Computed single-mutation candidates for a minibinder against UPF0235 protein BECKG1743F_GA0114225_111922

The target was UPF0235 protein BECKG1743F_GA0114225_111922, from unclassified Candidatus Kentron.

Target sequence: MPRDTLILEILVQPRANRNEVAGIHGDRLKIRVTAPPVEGKANEQIIKLLAKVFGVPKSHVMVLCGARSRNKRIGVRNPCIYPDWMKR
Starting minibinder, 63 residues: PEVVSPDEFIRRVRENARRRGKSRAWVERNVRTAREAKRNGERILPWLDEDGNLHLFRIIPDQ

The two are predicted to dock like this:
Amino acid sequence: MPRDTLILEILVQPRANRNEVAGIHGDRLKIRVTAPPVEGKANEQIIKLLAKVFGVPKSHVMVLCGARSRNKRIGVRNPCIYPDWMKR
Amino acid sequence: PEVVSPDEFIRRVRENARRRGKSRAWVERNVRTAREAKRNGERILPWLDEDGNLHLFRIIPDQ
Repeated sequence: MPRDTLILEILVQPRANRNEVAGIHGDRLKIRVTAPPVEGKANEQIIKLLAKVFGVPKSHVMVLCGARSRNKRIGVRNPCIYPDWMKR
Repeated sequence: PEVVSPDEFIRRVRENARRRGKSRAWVERNVRTAREAKRNGERILPWLDEDGNLHLFRIIPDQ
């Protein structure tokens, strides 16, 4: 059906200067967040950032695995917009 | 964006590795990931980075 879920394996860099997608590091999408490495806060910033990047409501961005880890698996349901680097 | 089968991605990543001179370990890692996707009934979103190296994201079909 047309409501697929995109799976992102990410590496989180906390205490950064800004929230941003920082590219690929190894097999993971590196995401910088300003939050300290305190449970929950980084996840909230990641959800907000990815919802904006993929043009979806925050409820469509889910932490599937690794909620307490820098290595996280994130699901993005029904992405509407893809960043330019994913279009090649 | 183009979504492909895991088997098609395996063909592409092996060709990309030959052209880019990627190690056997890099190839095996990517093939293992694609095989996991195949076992789970998943599709793949391939993409090229700025250096021309092939990467993947996994797509779970809507139930």

Every structure and every binding outcome reported here was computed from a modelled interface, not measured.

The first candidate, D62P, was evaluated for its effect on binding to the target, and the predicted call was neutral. Binder residue D62 lies near the end of the second strand, where it packed against target R3 and made a backbone hydrogen bond to target D4. P62 kept the R3 contact and added packing on D4, but the hydrogen bond was gone, and neighbouring R58 no longer packed on target I7. The added packing may have offset these losses. The starting design remained the running best.

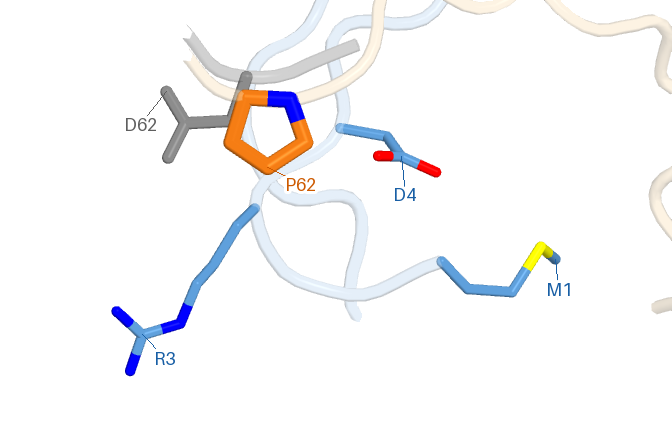
Close-up of D62P with target residues M1, R3 and D4; the old side chain is gray, the new one orange and the target's residues blue. The close-ups each come from a single predicted structure, whose polar contacts are dashed; the discussion ignores those that don't recur across predictions.

L48M vs. the running best: predicted equivalent. Binder L48, on the first strand, made only marginal contact with target W85 and R88, and M48 did the same. Binder D62 gained packing on target P2. Leucine and methionine are both nonpolar and similar in size, so a small effect at a lightly used position is unsurprising. The mutation was not carried forward.

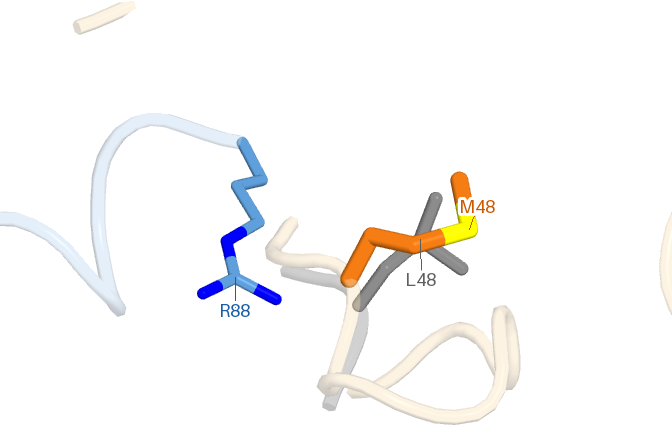
Close-up of L48M with target residue R88.

Judged against the running best, W47F was predicted to confer improved binding to the target. Binder W47, on the first strand, packed on target I24, W85 and M86, a largely nonpolar patch. F47 touched the same three residues. The contacts therefore do not account for the gain, though a smaller aromatic ring may simply suit the patch better. W47F was carried forward, and the design containing it became the running best.

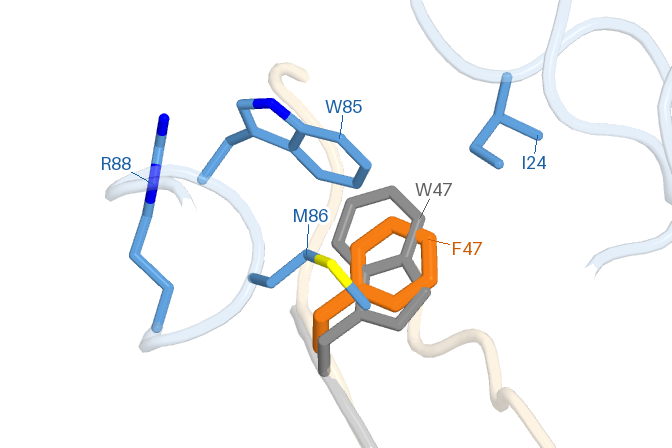
Close-up of W47F with target residues I24, W85, M86 and R88.

Given P1M, the model would expect binding that is greatly diminished. Binder P1, in the loop at the start of the chain, packed on the aromatic ring of target Y82, and M1 still packed there. The listed contacts do not explain so large a drop. Methionine is longer and more flexible than proline, which may make it a poorer partner at this spot. The running best kept P1.

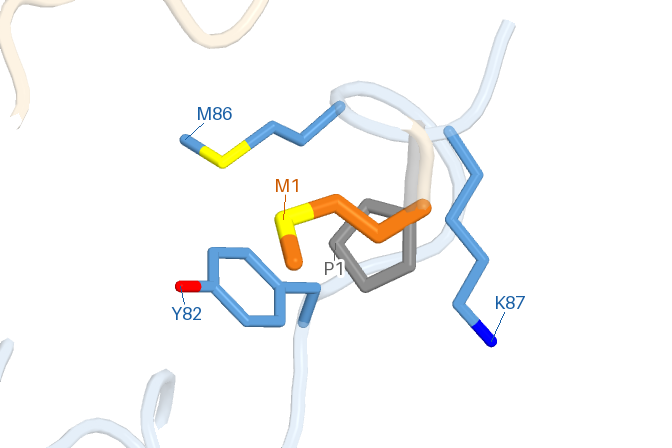
Close-up of P1M with target residues Y82, M86 and K87.

The modelled interface for H55G was likely worse than that of the running best. Binder H55, at the start of the second strand, packed on target I24. Glycine has no side chain, and G55 held no lasting contact with the target. The loss of that packing is the likely reason for the decline. H55 was retained.

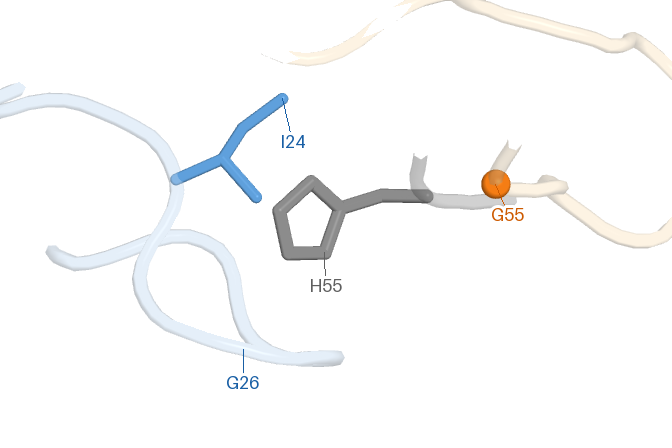
Close-up of H55G with target residues I24 and G26.

In our computational screen, F57W was predicted to leave binding unchanged. Binder F57, on the second strand, packed on target L6, L8, W85 and M86. W57 gave up L6 and took on I24. Around it, binder R43 formed a salt bridge with target D4, F47 gained D27 and D49 gained G26, while F47 lost M86, H55 lost I24 and I59 lost L6. The larger ring appears to have rearranged the surface without a net benefit. F57 stayed in the running best.

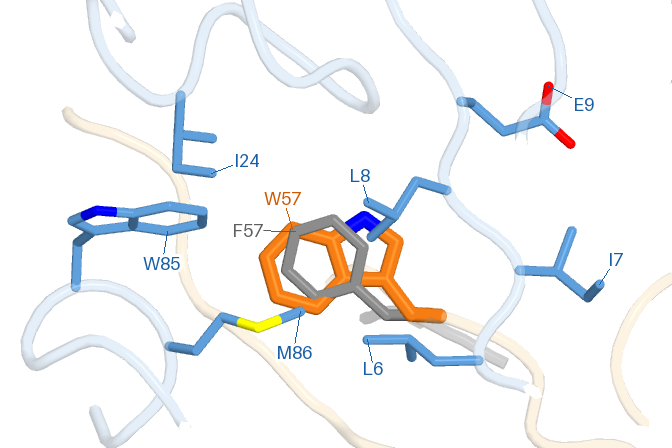
Close-up of F57W with target residues L6, I7, L8, E9, I24, W85 and M86.

P61Y was evaluated for its effect on binding to the target, and the predicted call was strongly unfavorable. Binder P61, on the second strand, had only a slight contact with target D4. Y61 packed on D4 in earnest, yet the backbone hydrogen bond from neighbouring D62 to D4 disappeared. The bulkier side chain may have gained its contact at the expense of its neighbour's. The running best was unchanged.

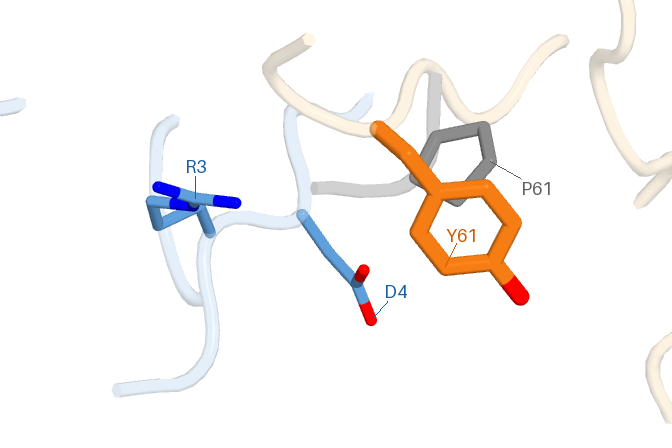
Close-up of P61Y with target residues R3 and D4.

I60R vs. the running best: predicted stronger. Binder I60, on the second strand, paired backbone to backbone with target T5 and packed on target I7. R60 preserved both interactions. No new contact explains the gain, but arginine has a long hydrocarbon stretch that can lie against I7 as well as a charged end that tolerates water. I60R was carried forward, joining W47F in the new running best.

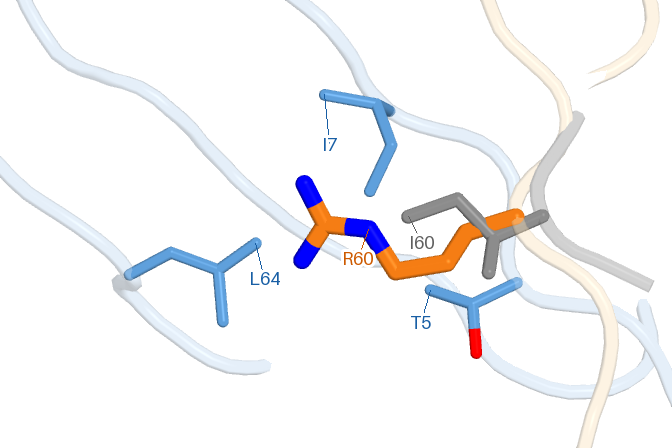
Close-up of I60R with target residues T5, I7 and L64.

Judged against the running best, P1M, now tested beside R60, was predicted to confer diminished binding to the target. As in the earlier background, both P1 and M1 packed on target Y82. The drop was plain, though not as severe as before, and the contacts again leave it unexplained. The same inference applies: flexible methionine may suit this aromatic neighbour less well than compact proline. P1 was kept.

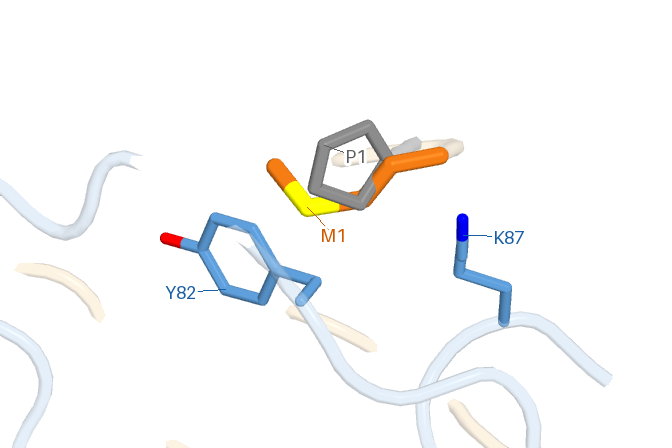
Close-up of P1M, in the later background, with target residues Y82 and K87.

Given R58Y, the model would expect binding that is greatly diminished. Binder R58, on the second strand, paired through its backbone with target I7, packed on I7 and formed a salt bridge with target E9, despite lying close to the like-charged target R73. Y58 kept the backbone pairing and the I7 packing but lost the salt bridge. Tyrosine carries no positive charge to match E9, which probably cost more than relief from R73 returned. R58 remained in place.

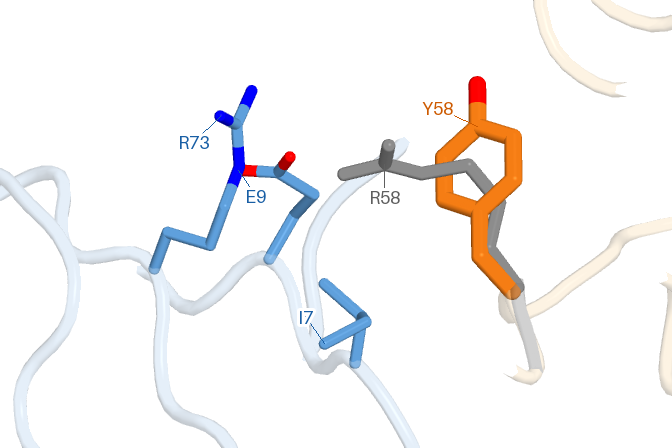
Close-up of R58Y with target residues I7, E9 and R73.

The modelled interface for D49S was likely equal to that of the running best. Binder D49, at the end of the first strand, only grazed target R88, and S49 did likewise. Removing a negative charge beside a positive residue might have been expected to matter, but the contact was probably too slight for that. The running best retained D49.

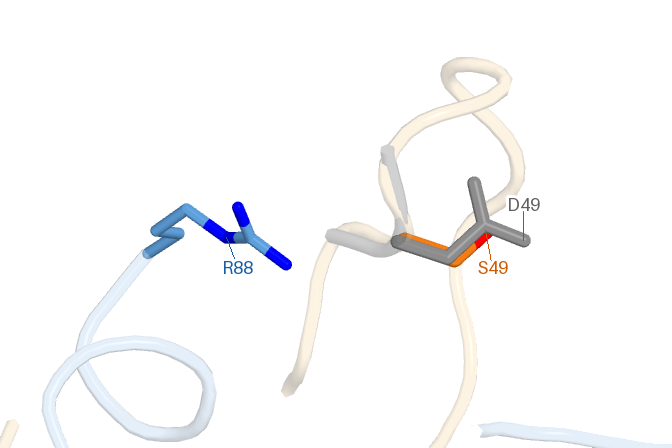
Close-up of D49S with target residue R88.

In our computational screen, R60Y was predicted to weaken binding severely. The running best carried R60, which paired with target T5 through its backbone and packed on target I7. Y60 kept the pairing but lost the packing. Tyrosine's rigid ring may not replace arginine's long, flexible chain against I7. R60 was retained.

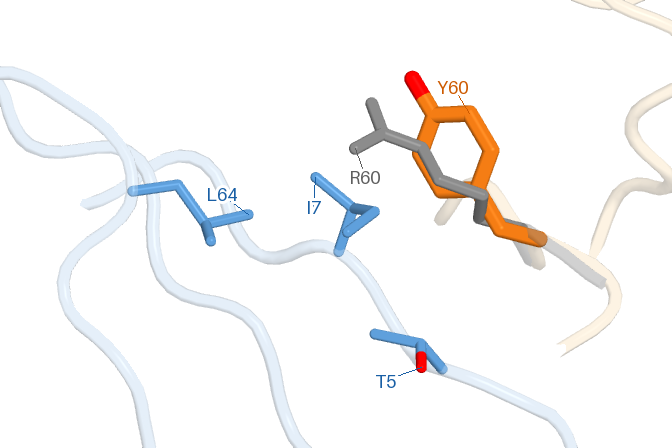
Close-up of R60Y with target residues T5, I7 and L64.

P61L was evaluated for its effect on binding to the target, and the predicted call was strongly unfavorable. Binder P61 lightly touched target R3 and D4, and L61 touched them just as lightly. Elsewhere, binder L45 lost its packing on target M86. That loss may contribute, but it hardly accounts for the whole drop; as with tyrosine here, a side chain larger than proline may be poorly accommodated. P61 was kept.

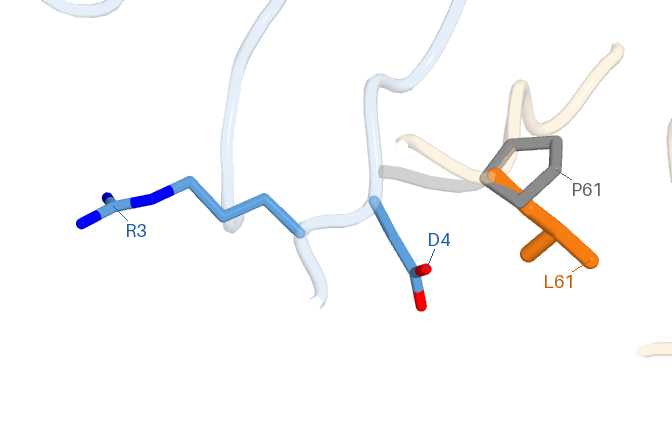
Close-up of P61L with target residues R3 and D4.

D49F vs. the running best: predicted far weaker. Where binder D49 had barely met target R88, F49 packed on target G23, I24 and W85. At the same time, neighbouring L48 lost its backbone-to-backbone hydrogen bond with R88. The large aromatic ring may have displaced the strand's end, so that its extra nonpolar contact came at too high a price. D49 was retained.

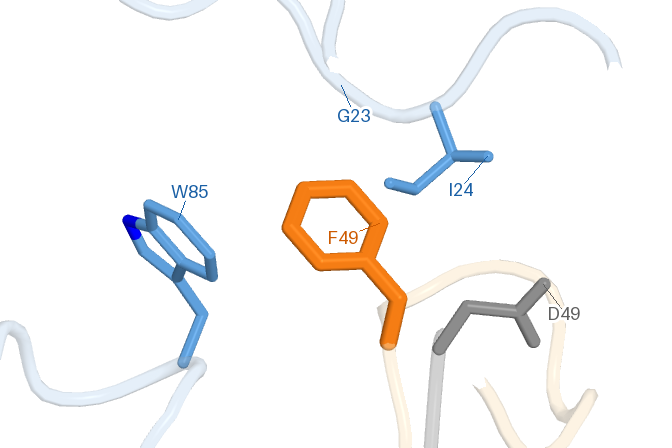
Close-up of D49F with target residues G23, I24 and W85.

Judged against the running best, L56H was predicted to confer improved binding to the target. Binder residue 56 sits on the second strand but had no lasting target contact, either as leucine or as histidine. Next to it, F57 gained packing on target I24 and lost target L6. This exchange does not clearly explain the gain; a more polar side chain may be better suited to a position that does not touch the target. L56H was carried forward in the new running best.

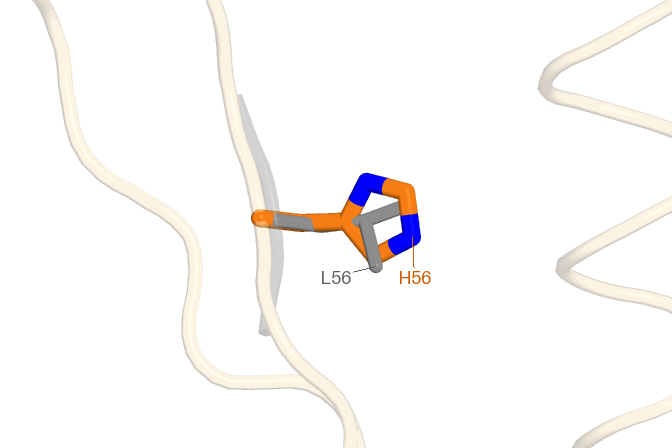
Close-up of L56H, with no target residue close enough to be drawn.

Given R43K, the model would expect binding that is unaltered. Binder R43, on the first strand, formed a salt bridge with target D4, whereas K43 made no lasting target contact. Lysine keeps the positive charge, so some longer-range attraction to D4 may persist, or the bridge may have contributed little. The running best kept R43.

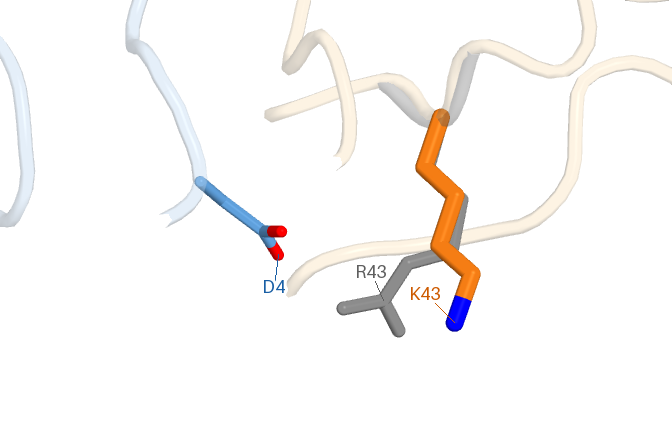
Close-up of R43K with target residue D4.

The modelled interface for L45V was likely equal to that of the running best. Binder L45, on the first strand, packed on target Y82 and M86. The shorter V45 kept M86 but lost Y82, while F57 gained packing on target E9. That new contact may have balanced the loss. L45 was retained.

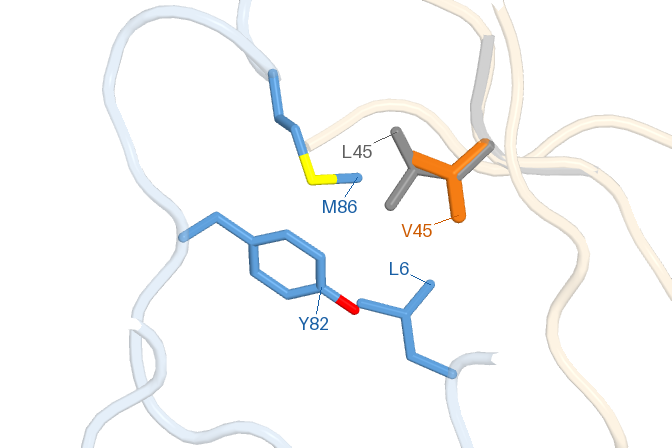
Close-up of L45V with target residues L6, Y82 and M86.

The overall best design was therefore the one carrying W47F/I60R/L56H, predicted to bind far better than the starting design, with a confidently modelled interface.

Final minibinder: PEVVSPDEFIRRVRENARRRGKSRAWVERNVRTAREAKRNGERILPFLDEDGNLHHFRIRPDQ

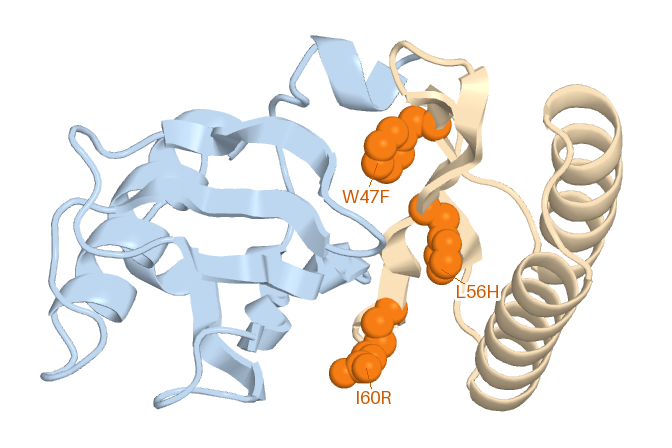
The whole final complex, with the target pale blue, the binder pale orange and the side chains that differ from the start shown as orange spheres.

The predictions favor a binder that lays its two strands along this target. On the second strand, R58 and residue 60 pair with the backbone of target I7 and T5. Position 58 favors a positive charge facing E9, and tyrosine is best avoided there. Position 60 favors arginine over isoleucine, and both over tyrosine, the only one of the three to lose its packing on I7.

The nonpolar patch around I24, W85 and M86 calls for aromatic side chains: phenylalanine rather than tryptophan at 47, and either at 57, where the two were predicted equal. H55 adds packing on I24 that glycine cannot supply. Position 56 favors histidine over leucine, for reasons the contacts leave open.

Proline is favored at 1, beside Y82, and at 61, where both larger replacements fared much worse. Position 49 tolerates small polar residues but not phenylalanine. Conservative changes at 43, 45 and 48, and proline at 62, made little predicted difference. More contact was not reliably better: Y61 and F49 both gained packing while a neighbour's backbone hydrogen bond was lost, and both were predicted to be much weaker.